# Fitting a minibinder to a metallophosphatase/5'-nucleotidase

How can a small protein cover greasy side chains without stranding the charges between them? This site on a bifunctional metallophosphatase/5'-nucleotidase from a Deltaproteobacteria bacterium mixes aromatic and aliphatic surfaces with both acidic and basic groups. Our 70-residue binder meets it with two helices and a connecting loop. All structures and binding effects here, however plausible, are computed rather than measured.

Target sequence: MQSAPRTIYVDMDDVLCHAARHFLMIVEREFGKRIEYEQLTNFDVGQSCGLRPGEREELYRIVHRRDELLSMAPVSDAIAVLEGWEKRGFEIAIITGRPPETYETSIEWLSKHRVPFQSFTVVDKYSRFLTEQTGAISLAELAAQRFCWAVEDSLPMAHYLADKMKVPVALIDCPWNQTDTEQVGVSRYRHWQAIAEAFTVLTIRCGDKE

Starting binder: DDDDDDDDDDEEELERMEKMVDMMLQESKEGGGDDDDDNYADMSPYDFFIIFYRRLKKLKRLFRRIRRER

Backbone model:
């Protein structure tokens, strides 16, 4: 017998903290390029930000400074919803694609905001051509773990979770993930309260018997 | 020599490397329907930015190795 898994996969950036908004604030502050959050529907805008050679490397360094990571605002209602899930006996696994060197600061951010979680794992989410990231587990290693549900903002990762791992995905509605897909197992939600309402309906699928 | 400091004189080379990475990622995007290819579309700019940086670092490492072997 296998019991149904009771662990929920929860992404960090743009799921628990407003990483994209903070990223844009840094770009404007440091390089004078103002990009509205709603404009992030375009891959090319997100790729270049209009920066000169070397400025993307500088931006990378700045974005990953401890004070910048710690100052990110939490996403509304995320923590309260996770608390409710934990009180129902679900484990929260935070799964991030952040660079491994941000591990300690990311834990510090989670502690600062009292985010409930039972595990925190760095995964090389986009590594099919990037094989040398130490301190992270691979997608294949992630796929060996079992989750009853997942919360993500990234459509490629949502497809991997739903198709490869057979994990239902709550996709948070963001400007960059608007490609229309009728994929079984991926459902779009506008905010955390909608995710919480949907979770009540899905508890039978997570192995809870009424 | 493994010192990577003071890259001002190398700005044209850096620009070429960044364009190479941009081209590789653009090709992945164009092949990235729901097929067999990698699809870097439809992720946050921060997530994509991490991919860009990692590809650039790898490319810089490769070019440094090539220079050393000459």
């Amino acid at each position: 017998m296998q019991s149904a898994p009771r662990t929920i996969y929860v992404d960090m950036d743009d799921v628990l903290c407003h990483a994209a908004r903070h990223f844009l604030m840094i770009v404007e502050r440091e390089f004078g390029k103002r990009i509205e959050y709603e404009q992030l529907t375009n891959f090319d805008v997100g790729q270049s930000c209009g920066l000169r050679p070397g400025e993307r490397e500088e931006l990378y360094r700045i974005v990953h400074r401890r004070d910048e990571l710690l100052s990110m605002a939490p996403v509304s209602d995320a923590i309260a919803v996770l608390e409710g899930w934990e009180k129902r006996g679900f484990e929260i696994a935070i799964i991030t694609g952040r660079p491994p060197e941000t591990y300690e600061t990311s834990i510090e951010w989670l502690s600062k905001h009292r985010v409930p979680f039972q595990s925190f794992t760095v995964v090389d989410k986009y590594s099919r051509f990037l094989t040398e990231q130490t301190g992270a587990i691979s997608l294949a290693e992630l796929a060996a773990q079992r989750f009853c549900w997942a919360v993500e903002d990234s459509l490629p990762m949502a497809h991997y979770l739903a198709d490869k791992m057979k994990v239902p995905v709550a996709l948070i509605d963001c400007p960059w993930n608007q490609t229309d897909t009728e994929q079984v197992g991926v459902s779009r939600y506008r905010h955390w309260q909608a995710i919480a309402e949907a979770f009540t309906v899905l508890t039978i699928r997570c192995g809870d018997k009424e | 020599d493994d010192d990577d400091d003071d890259d001002d004189d190398d700005e044209e080379e850096l620009e070429r490397m960044e364009k190479m990475v941009d081209m590789m990622l653009q090709e992945s995007k164009e092949g990235g329907g729901d097929d067999d290819d990698d699809n870097y579309a439809d992720m946050s700019p921060y997530d994509f930015f991490i991919i860009f940086y990692r590809r650039l670092k790898k490319l810089k490492r490769l070019f440094r190795r090539i220079r050393r072997e000459r």

Each variant is compared with the parent sequence, the best design so far. Mutations are always in the binder, and target residues are labelled as such.

## The two helices and their link

Binder Glu15, in helix 1, rests on target Pro53. In helix 2, Tyr46 touches target Asp13 and hydrogen-bonds to target His64, while Lys60 pairs with target Glu57. Is Glu15→Trp + Tyr46→Trp + Lys60→His worth synthesizing for tighter binding?

Result: No, it is predicted to bind far worse. No reliable pose emerges. Tryptophan's bulk and histidine's weaker charge are both plausible causes.

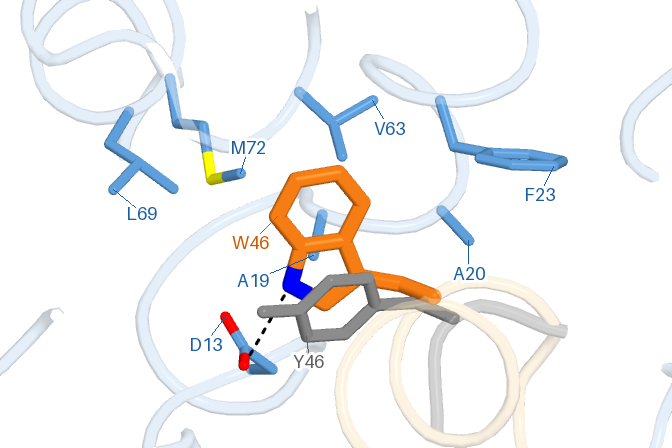
Tyr46→Trp near target Asp13, Phe23 and Val63, with the old side chain gray, the new one orange and target residues blue. Only one of the repeated predictions is pictured each time, with dashes for its possible hydrogen bonds; only those that persist from model to model count as bonds in the text.

Binder Glu11 grazes target Arg52 and Pro53, loop residue Tyr40 grazes target Tyr126 and Phe129, and Pro45 begins helix 2 against target Leu40 and Trp176. If we introduce Glu11→Asn + Tyr40→Leu + Pro45→Arg, should the binder improve?

Result: No, expect a steep decline. The complex cannot be placed with confidence. A long, charged arginine may fit poorly in proline's nonpolar niche.

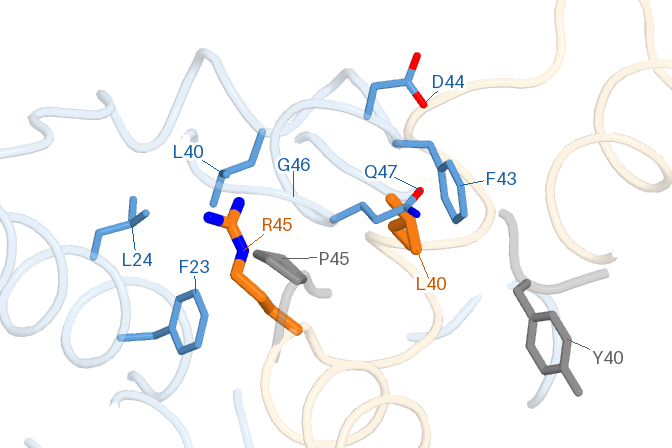
Pro45→Arg + Tyr40→Leu laid onto the parent's pose, near target Leu40, Phe43 and Asp44.

Binder Phe48 contacts target Phe43, and Phe49 nestles among target Phe23, Arg56, Leu59 and Tyr60. Does binding get better or worse with Phe48→Tyr + Phe49→Glu?

Result: Much worse, the prediction says. Again there is no dependable pose. Burying a carboxylate in a largely hydrophobic pocket is the likeliest cost.

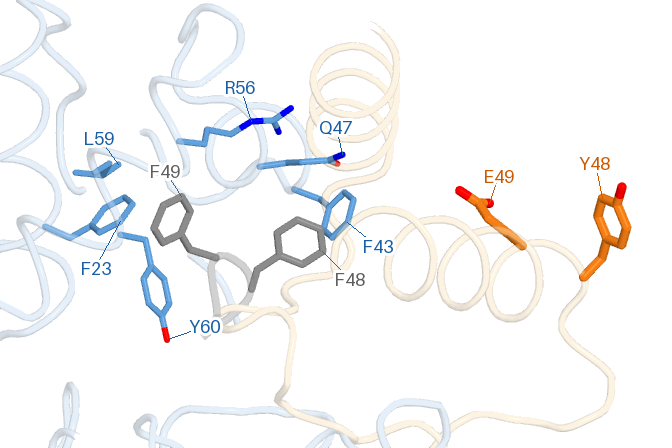
Phe49→Glu + Phe48→Tyr laid onto the parent's pose, near target Phe23, Phe43, Leu59 and Tyr60.

Binder loop residue Asp38 forms a salt bridge with target Arg128, and Arg54 in helix 2 leans on target Leu130. Is it true that Asp38→Leu + Arg54→Tyr leaves binding unaffected?

Result: No, predicted binding rises, and both mutations enter the parent sequence. Tyr54 keeps the Leu130 contact and hydrogen-bonds to target Tyr60, while Leu38 finds no stable partner. The ring may suit this aromatic neighbourhood, though neither mutation is tested alone.

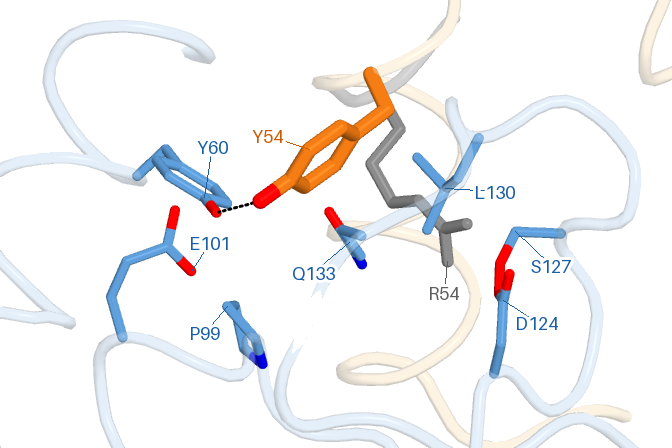
Arg54→Tyr near target Tyr60, Pro99 and Leu130.

## Around target Arg56 and Glu57

In helix 1, binder Leu14 lies on target Pro53, and Asp22 pairs with target Arg56. Would Leu14→Glu + Asp22→Glu hold the target more firmly?

Result: No, about as firmly in the model, so the parent stays. Glu22 preserves the salt bridge. Glu14 touches target Pro53 and Gly54 but approaches the like charge of target Glu57, perhaps cancelling any gain.

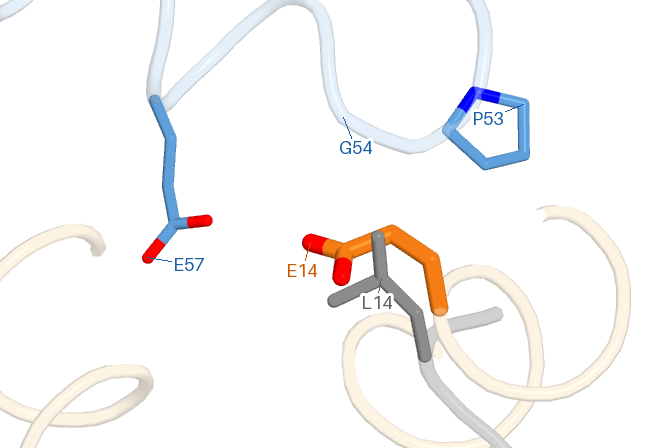
Leu14→Glu near target Pro53, Gly54 and Glu57.

Binder Glu18 touches target Pro53, hydrogen-bonds to the target's Gly54 backbone and pairs with its Arg56. In helix 2, Asp47 rests on target Tyr126. Is Glu18→Ser + Asp47→Glu worth making?

Result: No, it is predicted to bind worse. Glu47 gains a salt bridge to target Lys125 and hydrogen bonds to target Tyr126 and Ser154, but nears target Glu152. Ser18 keeps only the Pro53 contact, and its lost polar bonds may outweigh those gains.

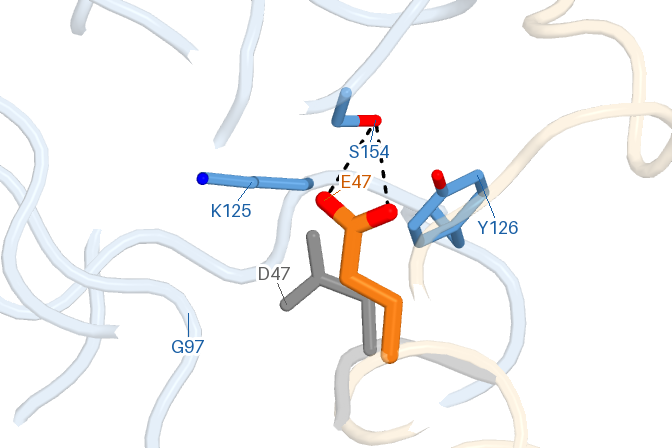
Asp47→Glu near target Lys125, Tyr126 and Ser154.

Binder Glu18 holds target Gly54 and Arg56, Tyr46 sits among target Asp13, Phe23, His64 and Arg98, and Leu56 touches target Glu57. Should we expect Glu18→Arg + Tyr46→Leu + Leu56→Ile to help?

Result: No, expect a sharp decline. No trustworthy pose is found. Arg18 would face the positive charge of target Arg56, a plausible penalty, although the other mutations may contribute.

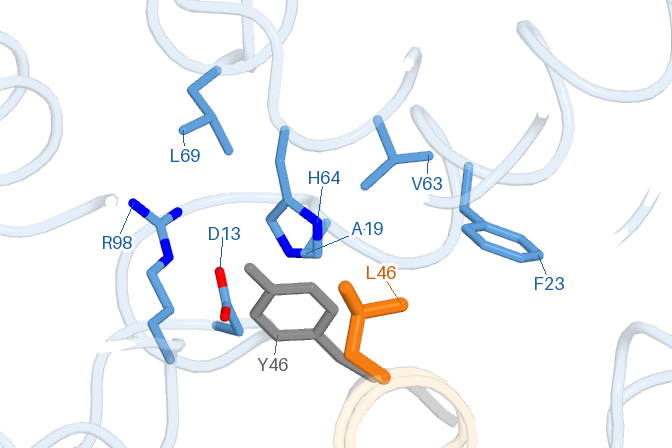
Tyr46→Leu near target Asp13, Phe23, His64 and Arg98.

In helix 2, binder Tyr53 lies across target Glu57 and Tyr60, and Leu56 also meets that glutamate. Which way does binding move with Tyr53→Arg + Leu56→Phe?

Result: Far downward, by prediction. Arg53 pairs with target Glu57 and still touches target Tyr60, but Phe56 makes no lasting contact. Binder Glu18 loses its backbone hydrogen bond and Asp22 its salt bridge, suggesting that the new pairing comes at helix 1's expense.

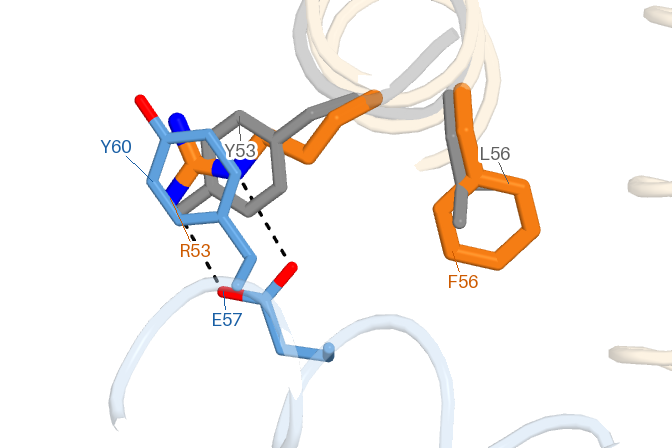
Tyr53→Arg + Leu56→Phe beside target Glu57 and Tyr60.

## The loop and the start of helix 2

Binder Asp36 has no steady partner, Tyr40 rests on target Tyr126, and Arg55 just brushes the same ring. Does Asp36→Glu + Tyr40→Leu + Arg55→Lys leave binding unaffected?

Result: Yes, predicted binding is essentially unchanged, and the parent stays. Glu36 and Lys55 make no stable contacts, and Leu40 skims target Phe43 and Pro156. These positions seem peripheral, so Tyr40→Leu probably does not explain the earlier decline.

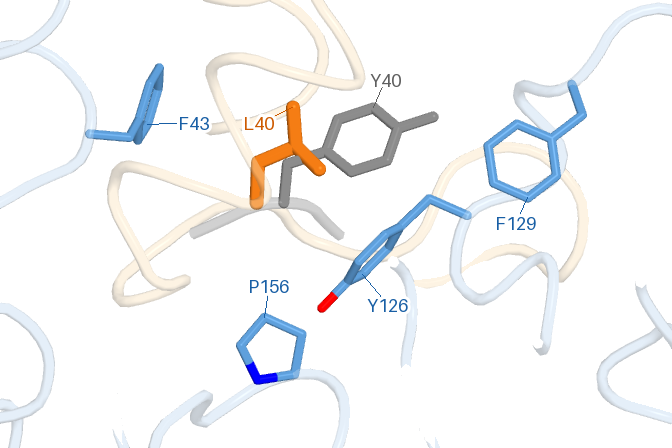
Tyr40→Leu near target Phe43, Tyr126 and Pro156.

Binder Asp42 touches target Leu155 and Asn177 and hydrogen-bonds to target Thr179, while Pro45 meets target Trp176. Would Asp42→Leu + Pro45→Gln give a firmer grip?

Result: No, the modelled grip is weaker. Leu42 keeps a backbone hydrogen bond to Leu155 but loses the Thr179 bond. Gln45 bonds to the target backbone at Thr41, Phe43 and Val45, which may not repay the cost of burying its amide.

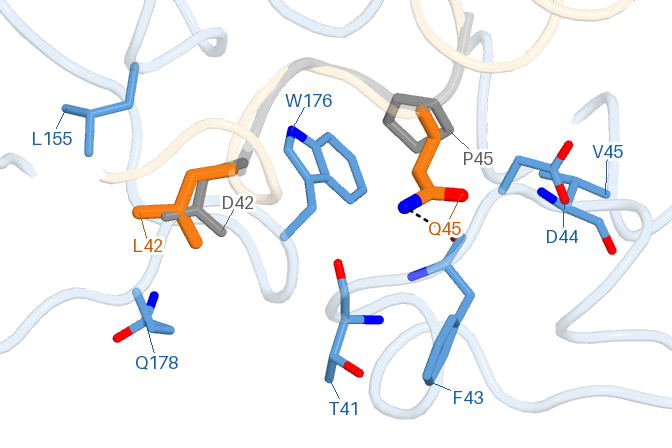
Asp42→Leu + Pro45→Gln near target Thr41, Phe43, Leu155 and Trp176.

Binder Pro45 sits against target Trp176, and Ile51 against target Tyr126. Is Pro45→Ala + Ile51→Glu worth synthesizing?

Result: Yes, it is predicted to bind better and becomes the parent sequence. Ala45 touches target Phe43, and Glu51 pairs with target Arg128. Binder Asp47 now pairs with target Lys125, and Leu38 settles against target Lys125 and Met157. Better charge matching and a repacked loop may both help.

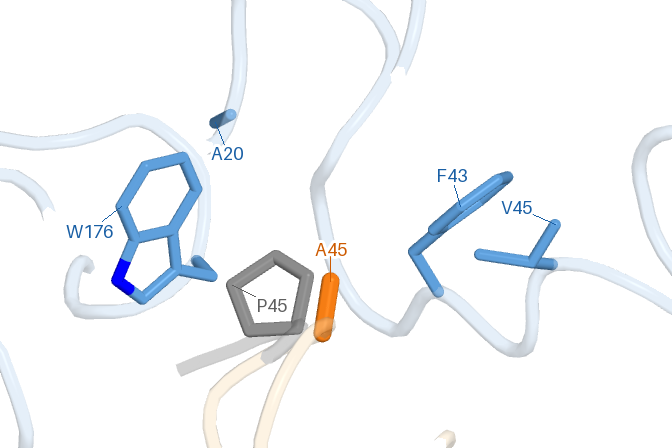
Pro45→Ala near target Phe43, Val45 and Trp176.

Binder Ala45 touches target Phe43, Tyr46 contacts target His64 and Arg98, and Tyr53 covers target Glu57 and Tyr60. If we introduce Ala45→Val + Tyr46→Ile + Tyr53→Phe, should binding improve?

Result: No, expect no meaningful change, so the parent stays. Val45 adds contact with target Leu40, Ile46 shifts to target Ala19, Ala20 and Phe23, and Phe53 keeps both partners. Neither tyrosine hydroxyl appears essential, perhaps because nonpolar packing compensates.

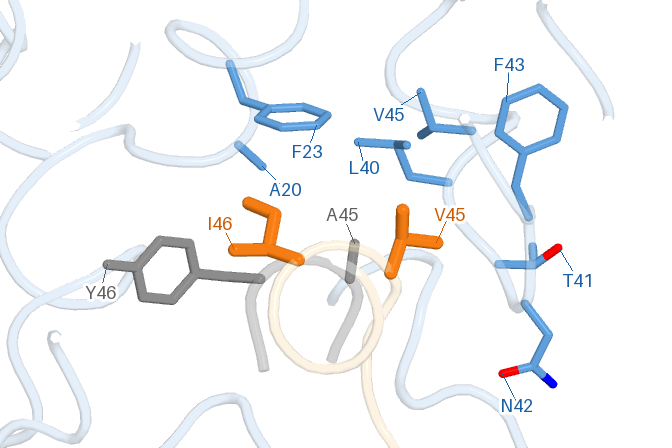
Tyr46→Ile + Ala45→Val near target Ala20, Phe23, Leu40 and Phe43.

Binder Leu38 now nestles among target Lys125, Tyr126, Leu139, Pro156, Met157 and Tyr160, while Tyr53 spans target Glu57 and Tyr60. Is binding better or worse with Leu38→Ile + Tyr53→Pro?

Result: Far worse, most likely, as no credible pose is computed. Proline removes the ring and a backbone hydrogen-bond donor in mid-helix, making it the stronger suspect.

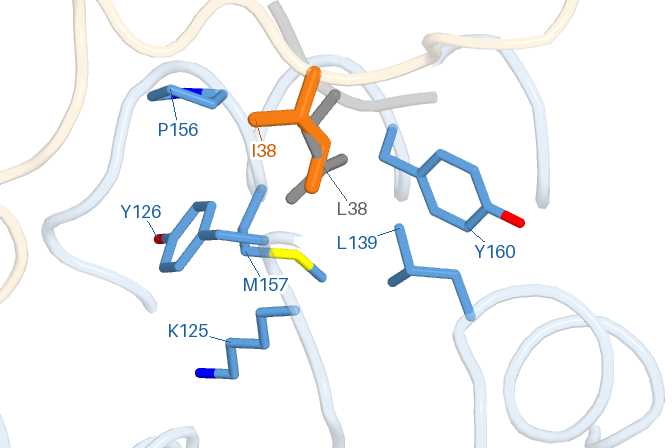
Leu38→Ile near target Tyr126, Leu139, Met157 and Tyr160.

Binder Asp42 touches target Leu155 and Pro156 and bonds to target Thr179, while Tyr46 bonds to target His64 and touches target Arg98. Is binding indifferent to Asp42→Ser + Tyr46→His?

Result: No, predicted binding drops steeply. Ser42 keeps its packing but loses the hydrogen bond. His46 bonds to target Asp13 and His64 yet no longer packs on His64 or Arg98. Reduced nonpolar contact may matter, as may the missing aspartate.

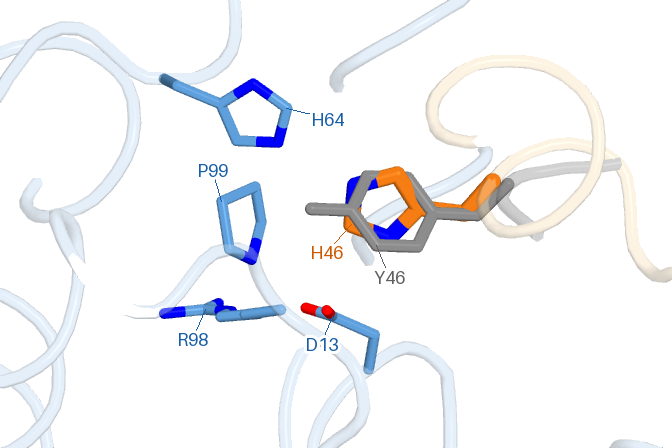
Tyr46→His near target Asp13, His64 and Arg98.

## The middle of helix 2 and the face of helix 1

Binder Asp22 pairs with target Arg56, Ile50 contacts target Tyr60, Pro99 and Arg128, and Glu51 pairs with that same Arg128. Would Asp22→Asn + Ile50→Val + Glu51→Lys hold on more firmly?

Result: No, far less firmly in the prediction. Both salt bridges vanish, and Val50 no longer reaches Pro99. Lys51 bonds to the target's Tyr126 backbone but puts positive charge beside Arg128. Poorer charge matching probably explains much of the loss.

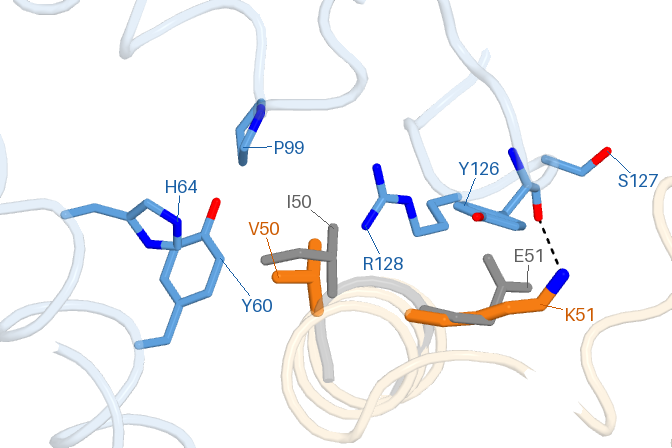
Ile50→Val + Glu51→Lys near target Tyr60, Pro99, Tyr126 and Arg128.

Binder Glu11 pairs with target Arg52, Glu15 rests on target Pro53, and Phe49 sits among target Phe23, Arg56, Leu59 and Tyr60. Is Glu11→Leu + Glu15→Ala + Phe49→Leu worth synthesizing?

Result: Yes, predicted binding improves, and all three mutations are kept. Leu11 gives up the salt bridge and grazes Pro53, Ala15 still touches that proline, and Leu49 keeps every partner except Phe23. The contacts alone do not explain the gain; an easier pocket fit or a less acidic helix 1 might.

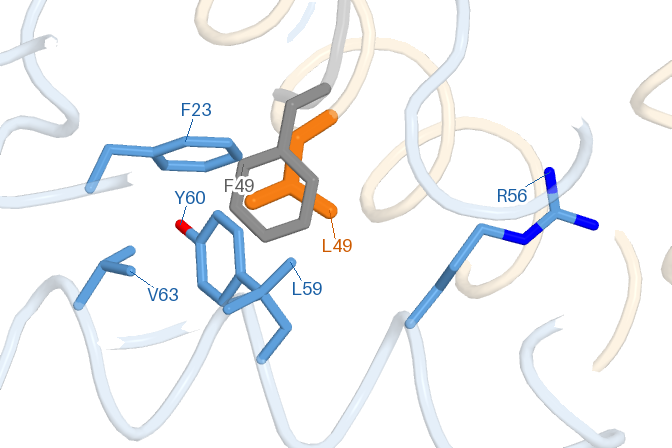
Phe49→Leu near target Phe23, Arg56, Leu59 and Tyr60.

## The whole interface

The best design carries Glu11→Leu + Glu15→Ala + Asp38→Leu + Pro45→Ala + Phe49→Leu + Ile51→Glu + Arg54→Tyr. It is predicted to bind far better than the start, with a confidently modelled interface.

Final binder: DDDDDDDDDDLEELARMEKMVDMMLQESKEGGGDDDDLNYADMSAYDFLIEFYYRLKKLKRLFRRIRRER

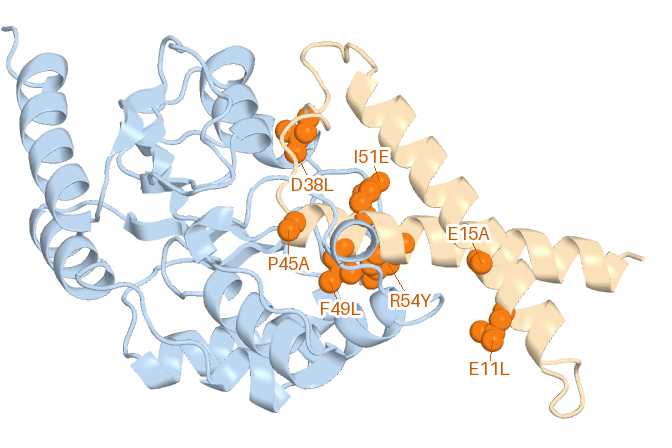
The final complex, with the target pale blue, the binder pale orange and side chains that differ from the start as orange spheres.

The predictions favor a hydrophobic face on helix 2 with acids at its edges, although no mutation is tested alone. On the binder, that means leucine at 49 against target Leu59 and Tyr60, isoleucine at 50, and aromatic rings at 53 and 54 around the same tyrosine. Position 45 suits a small nonpolar residue, and 46 accepts tyrosine or, alongside Val45 and Phe53, isoleucine. In the loop, Leu38 fills a hydrophobic patch, and Asp42 is best retained.

The favored acids are binder residues 18 and 22, facing target Arg56, and 47 and 51, facing target Lys125 and Arg128. The predictions argue against positive charge at 18 or 51, a carboxylate at 49, long polar side chains at 45, and proline or arginine at 53. Extra polar bonds alone are a poor guide, since several variants gain them while predicted binding falls.